The starting design is a 64-residue minibinder modelled against mannose-1-phosphate guanylyltransferase. Every structure and binding effect described here is computed, and none is measured.

Target sequence: MKPETTKRPWGSFTRFTNNEPSTVKILHIDKGEEFSLQYHTHRQEFWKILKGNPTVIVGDKTEYPKEGDEFTIIPHTNHRISAPNDDVSVLEISTGQFDEDDIVRIEDKYNR

Starting binder: GEEVEIEYFSVEVPDEDGELVEVEFKVEEGENEITFTPLGPPLSISVILKAVESVLRRLEERKQ

Computed backbone of the complex, before any changes:
Amino acid sequence: MKPETTKRPWGSFTRFTNNEPSTVKILHIDKGEEFSLQYHTHRQEFWKILKGNPTVIVGDKTEYPKEGDEFTIIPHTNHRISAPNDDVSVLEISTGQFDEDDIVRIEDKYNR
Amino acid sequence: GEEVEIEYFSVEVPDEDGELVEVEFKVEEGENEITFTPLGPPLSISVILKAVESVLRRLEERKQ
């Protein structure tokens, strides 16, 4: 499988073509909680902030996004979302081959 | 077991070119997670976002 870039008069976009469906999740993170700092080896993730004021790590950057801000996380990219200020809801779209065990945790508050 | 409510939705949304596309989802609602599994051919992120928003609106209206 390889990405295809399509051009339009306004710019371009890239899509992945494969036989596997995408998985979309809405995740809720309670105030004071966080995901592990992690990456995936085969899947790409897209995040859109639905509610709250999270702290987001993608690669070597730390961001403080607001509702509506979006992130693309390609394979092998460290990422984490934390809810230090309020409850957070995030939309996650995973594309590529889905495997629940495709996760490498680097830092984990819960020592998993 | 685990308490997950399963429901199926079909919605029509415009794609990047304005063409209406039918998107069908299996929707699984758990404690801290709602999972949408598209049941058709692969879709662009923009189509998925529009379709998820449409399903969420229907779900929200039923709680009213």

The binder's third strand and the loop before it pair with a target strand, forming backbone hydrogen bonds from N32, I34 and F36 to target H28, I26 and V24, respectively. Its helix lies across the target's sheet, with I45, I48, L49 and L56 covering a hydrophobic patch made of target I26, F46, L91 and I93. Binder D17 and E33 form salt bridges with target R8 and K25.

Each step mutates the template, meaning the best binder so far, and is compared with it.

Step 1. Binder T35 rests against target K25, and I48 against target I93. In which direction do T35W and I48H push predicted binding?

Result: Downward, and the complex can no longer be modelled with confidence. A bulky tryptophan or a polar histidine may fit poorly here, but their effects cannot be separated. The template stays.

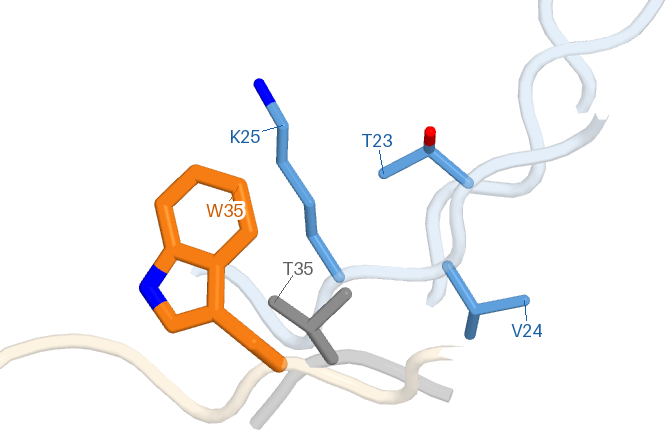
T35W beside target T23, V24 and K25, with the old side chain gray, the new one orange and target residues blue. Dashes in these pictures mark polar contacts in a single prediction; the discussion ignores those that don't recur across predictions.

Step 2. Binder L49 touches target F46, L91 and I93, while L56 touches target I26. How do L49I and L56I rate?

Result: Most likely neutral for predicted binding, so neither is kept. I49 gives up target I93 but holds the other contacts, and I56 still reaches I26. Similar hydrophobic side chains seem to do a similar job.

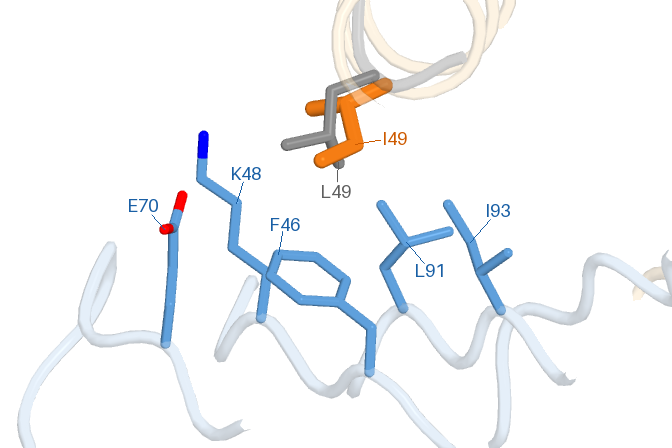
L49I with target F46, L91 and I93.

Step 3. Binder N32 bonds to the backbone of target H28, T35 meets target K25, and I45 leans on target F46. Would N32R, T35I and I45R hurt the binder's grip?

Result: No, they are predicted to improve it, and all three enter the template. R32 keeps the backbone bond and adds a salt bridge to target D30, while I35 and R45 preserve their predecessors' contacts. Binder P42 picks up target N19, and E33 loses target K25 and L27. The new charge pair may help, though no variant tests it alone.

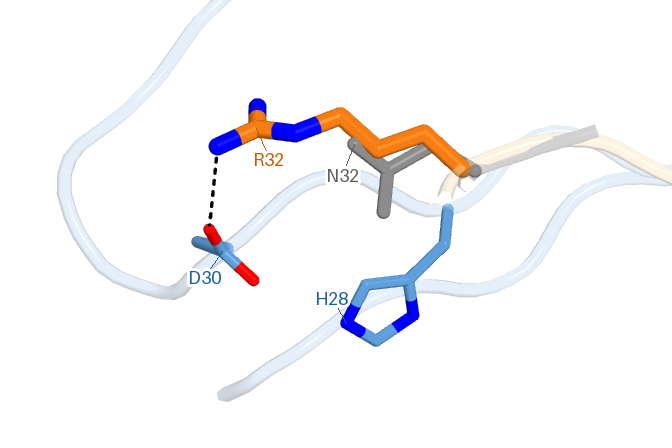
N32R with target H28 and D30.

Step 4. Binder D17 now only grazes target R8 and F13, and P42 sits against target N19. Do D17Y and P42N tighten or loosen the modelled complex?

Result: They loosen it and are dropped. Y17 finds no lasting partner, while N42 stays against target N19 and hydrogen-bonds to its backbone. The contacts do not explain the decline, although losing proline's rigidity could matter.

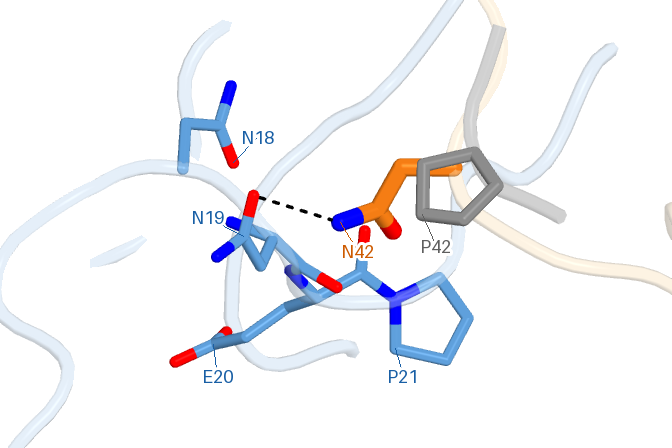
P42N near target N18, N19, E20 and P21.

Step 5. Binder L56, on the helix, touches target I26. Which way does L56F move predicted binding?

Result: Sharply upward, and F56 joins the template. The ring contacts target I26, L50, K51 and S89, probably filling space that leucine cannot span. The binder also shifts: V52 meets target I26, E53 forms a salt bridge with target K48, and E33 regains its bridge to target K25, while I48 leaves target I93.

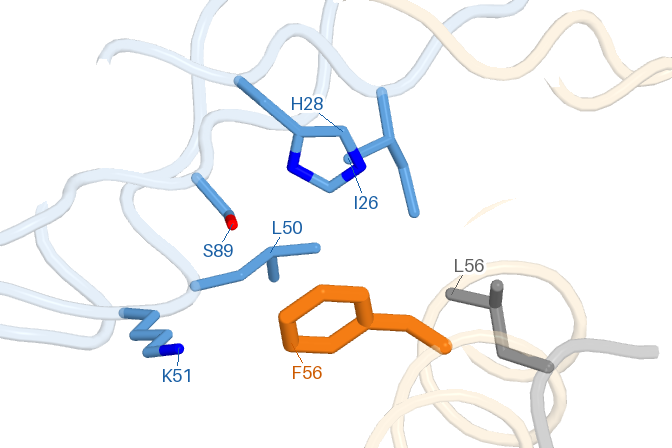
L56F among target I26, L50, K51 and S89.

Step 6. Binder I48 now lies against target V24, and E60 forms a salt bridge with target K51. What is the verdict on I48V and E60W?

Result: Very harmful to predicted binding, with no reliable placement of the binder. Valine shortens a hydrophobic side chain and tryptophan removes a charge partner, so either could contribute. Both are discarded.

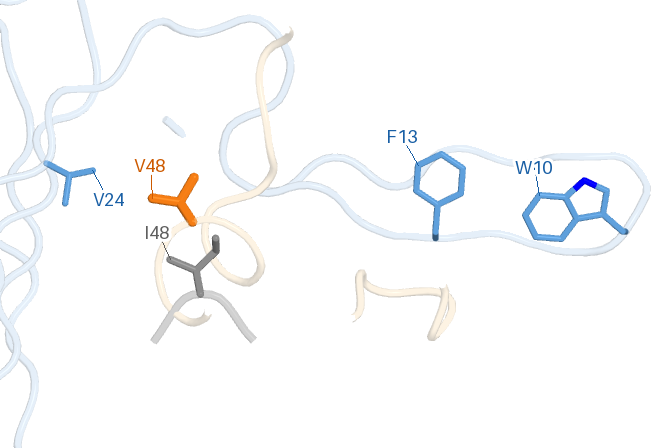
I48V with target W10, F13 and V24.

Step 7. Binder I34 bonds to the backbone of target I26 and touches both I26 and H28. Binder S44 has no regular partner, and I48 meets target V24. Would I34L, S44W and I48L weaken the hold?

Result: No, predicted binding holds about steady, and the template is unchanged. L34 keeps target I26 but loses H28, W44 reaches target R8, and L48 only skims target V24 and I93. Small gains and losses may cancel.

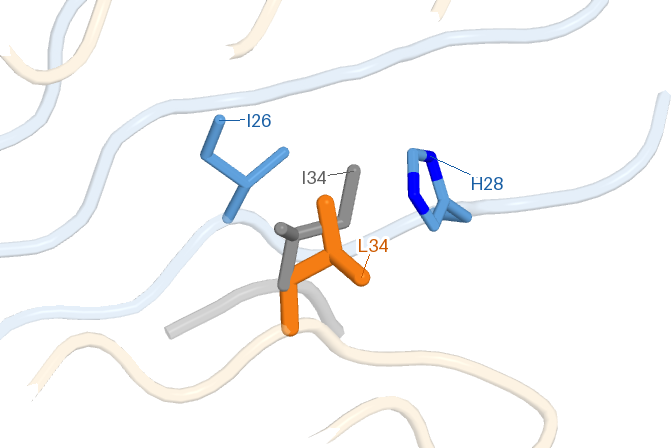
I34L with target I26 and H28.

Step 8. Binder F36 bonds to the backbone of target V24 and nestles against V24 and I26. Binder I48 also touches V24, and E60 pairs with target K51. Do F36Y, I48M and E60Y make the modelled complex tighter or looser?

Result: Much looser, leaving no trustworthy binding arrangement, so none is kept. A tyrosine hydroxyl may sit badly in hydrophobic surroundings, and the E60 charge is gone again, but no single cause is isolated.

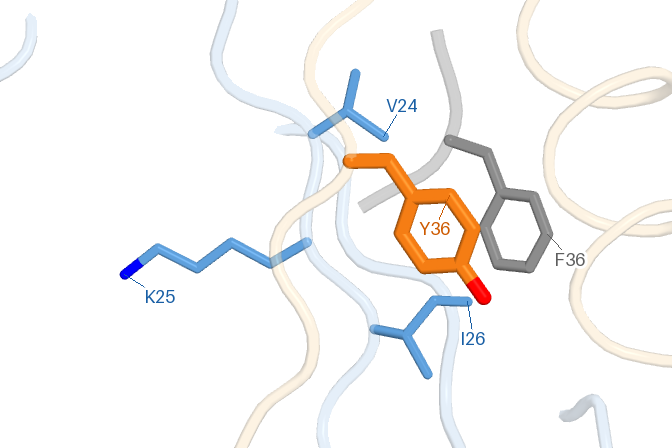
F36Y beside target V24, K25 and I26.

Step 9. Binder P42 now lacks a consistent contact, F56 spans target I26, L50, K51 and S89, and R57 hydrogen-bonds to the backbone of target L50. Where do P42W, F56M and R57V take predicted binding?

Result: Far downward, and the template stays. W42 reaches target E20, P21 and S22, but M56 retains only target I26 and V57 makes no stable contact. The binder moves, losing the E33 and E53 salt bridges and the V52 contact with target I26. These arrived with F56, which makes removal of its ring a likely contributor.

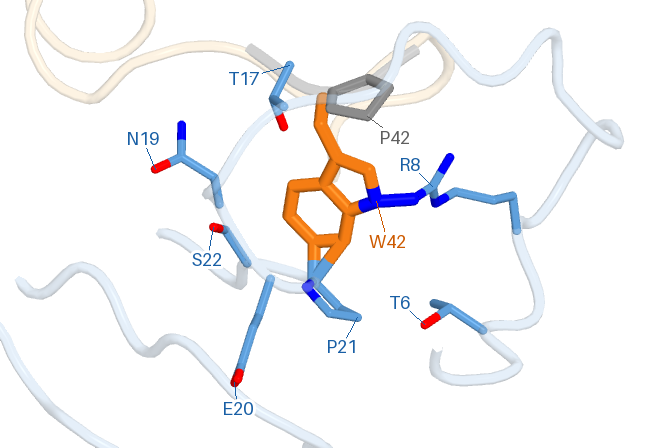
P42W near target E20, P21 and S22, with the old binder overlaid on the new pose.

Step 10. Binder R45 rests on target F46, and E60 pairs with target K51. How should R45E and E60Q be judged?

Result: Harmful to predicted binding, most likely, and both are dropped. The binder repositions, with E45 just brushing target F46 and I93 and Q60 hardly reaching K51. Glutamate offers less hydrophobic surface than arginine, and neutral glutamine cannot form a salt bridge, so both may cost something.

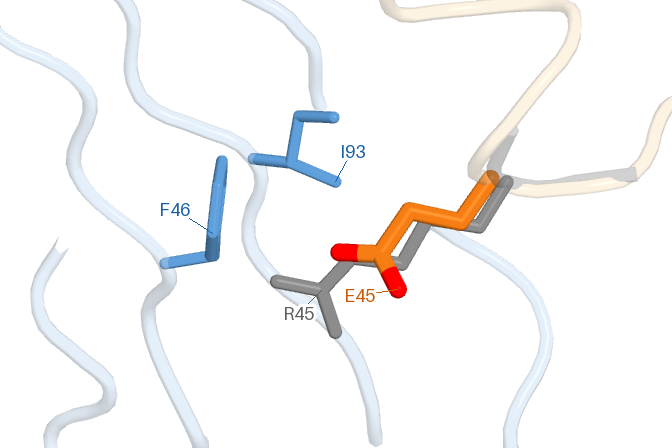
R45E with target F46 and I93, with the old binder overlaid on the new pose.

Step 11. Binder E31 grazes target H28, while I34 bonds to the backbone of target I26 and touches I26 and H28. Would E31P and I34T hurt the grip?

Result: No, the model has it improving, and both join the template. T34 keeps the backbone bond and trades hydrophobic contact for a hydrogen bond to target H28. P31 still only brushes H28, and binder I35 loses target K25. The hydroxyl may suit histidine, and proline may stiffen the loop, but the credit cannot be divided.

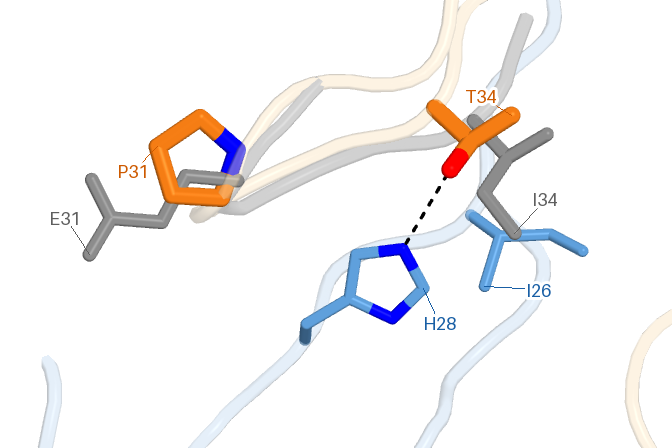
I34T and E31P with target I26 and H28.

Step 12. Binder L20 has no regular target contact, V52 touches target I26 and L91, and E53 pairs with target K48 while lying against L50. Do L20W, V52I and E53Y tighten or loosen the computed complex?

Result: They loosen it greatly and are discarded. W20 finds no partner, I52 trades target I26 for V24, and Y53 loses the salt bridge and scarcely meets L50. Binder I35 regains target K25, but I48 loses V24 and F56 loses K51. The missing charge pair and disturbed helix packing are both plausible causes.

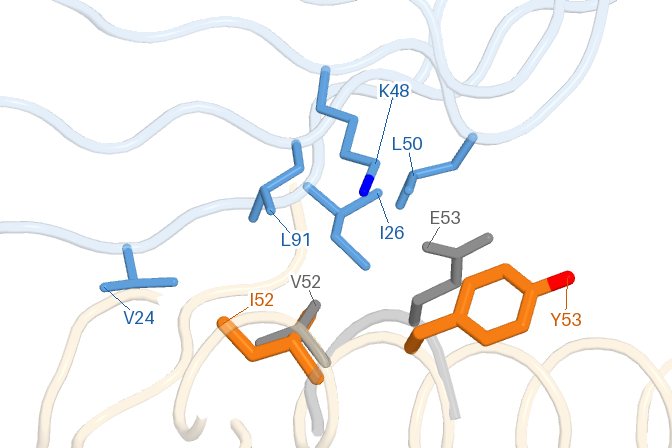
V52I and E53Y with target V24, I26, K48, L50 and L91.

Step 13. Binder L43, in a loop, only skims target T14, R15 and F16. In which direction does L43R push predicted binding?

Result: Nowhere much, so it is not kept. R43 makes no lasting contact, and leucine apparently had little to lose.

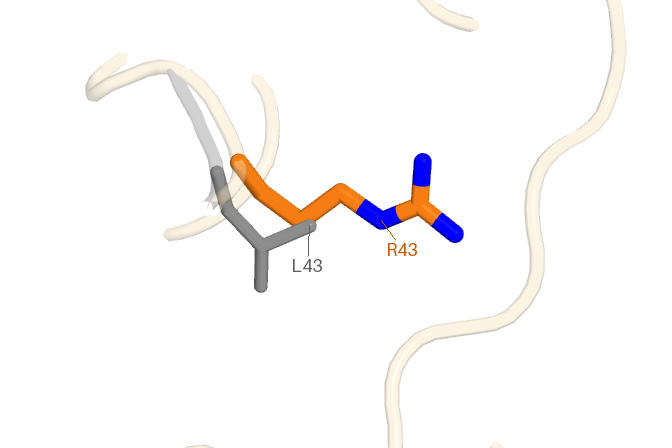
L43R with the old binder overlaid on the new pose and no target residue close enough to draw.

Step 14. Binder E3 has no regular partner, and L43 still grazes target T14, R15 and F16. How does E3N rate together with L43R?

Result: Probably neutral in the model, and the template stands. Neither new side chain settles against the target, suggesting that both positions are peripheral.

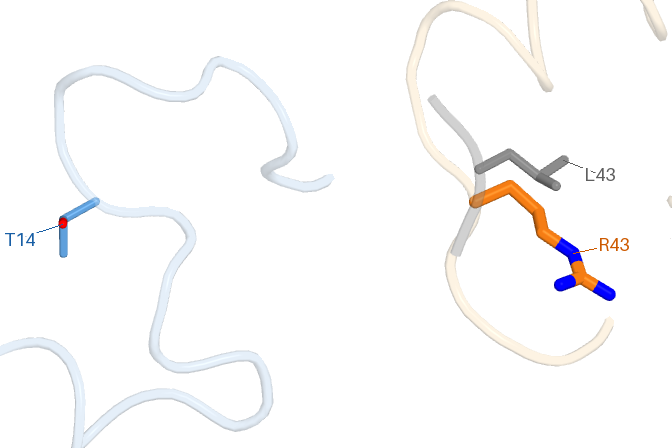
L43R near target T14.

Step 15. Binder F56 contacts target I26, L50, K51 and S89. Would F56L weaken the binder's hold?

Result: Yes, predicted binding falls steeply, so F56 stays. Leucine reaches only target I26, and the binder shifts. Binder I48 regains target I93, but L49 loses L91 and I93, and V52 loses I26. This lone reversal mirrors step 5 and suggests that the ring helps seat the whole helix.

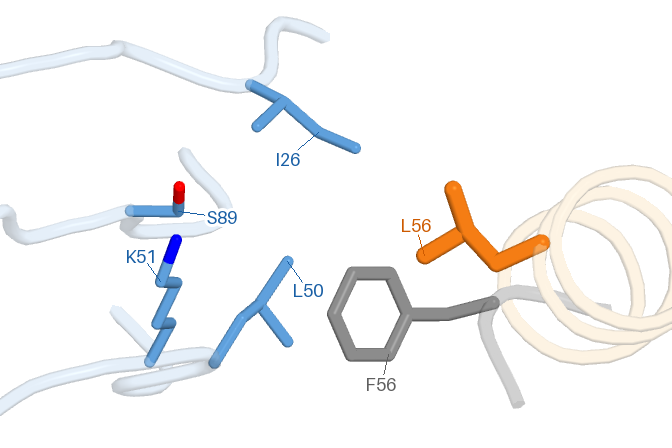
F56L with target I26, L50, K51 and S89.

Step 16. Binder D17 has no steady partner, while L49 touches target F46, L91 and I93. Do D17N and L49A tighten or loosen the modelled complex?

Result: Neither; it is about the same, and they are not carried forward. N17 remains unengaged, and A49 only brushes leucine's former partners as the binder shifts. The contacts do not explain this tolerance, but together with step 2 it suggests that position 49 matters less than its location implies.

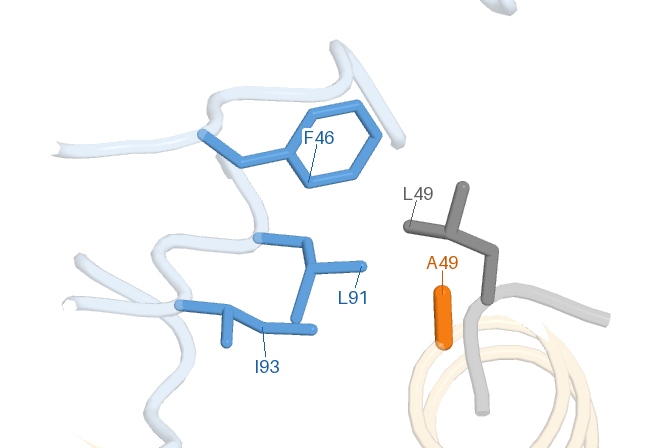
L49A with target F46, L91 and I93.

The best design overall is the template from step 11, carrying E31P, N32R, I34T, T35I, I45R and L56F. Its interface is modelled with confidence, and it is predicted to bind far better than the start.

Final binder: GEEVEIEYFSVEVPDEDGELVEVEFKVEEGPRETIFTPLGPPLSRSVILKAVESVFRRLEERKQ

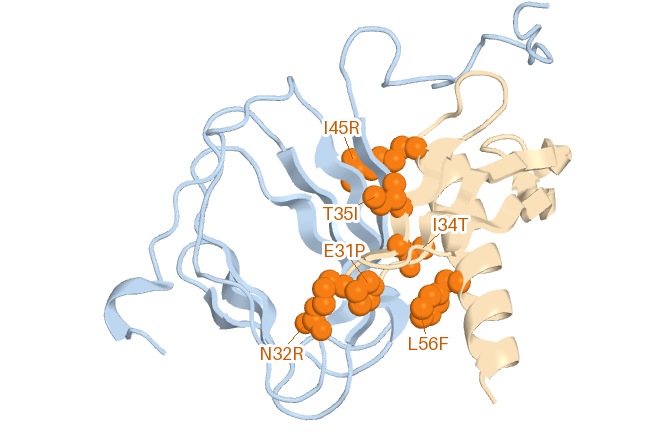
The final complex, with the target pale blue, the binder pale orange and side chains that differ from the start as orange spheres.

The predictions favor a binder that pairs its backbone with target V24, I26 and H28 and lays a helix over the neighboring hydrophobic patch. The clearest preference is phenylalanine at binder position 56, spanning target I26, L50, K51 and S89. The best design surrounds it with hydrophobic F36, I48, L49 and V52, sets R45 against target F46, and offers target H28 a hydrogen bond from T34. Acidic side chains at binder positions 33, 53 and 60 complement target K25, K48 and K51.

The predictions argue most firmly against going back to leucine at 56. They also discourage removing the charge at 53 or 60 and placing tyrosine at 36, although those mutations were only tested alongside others. Binder positions 3, 43 and even 49 appear more forgiving.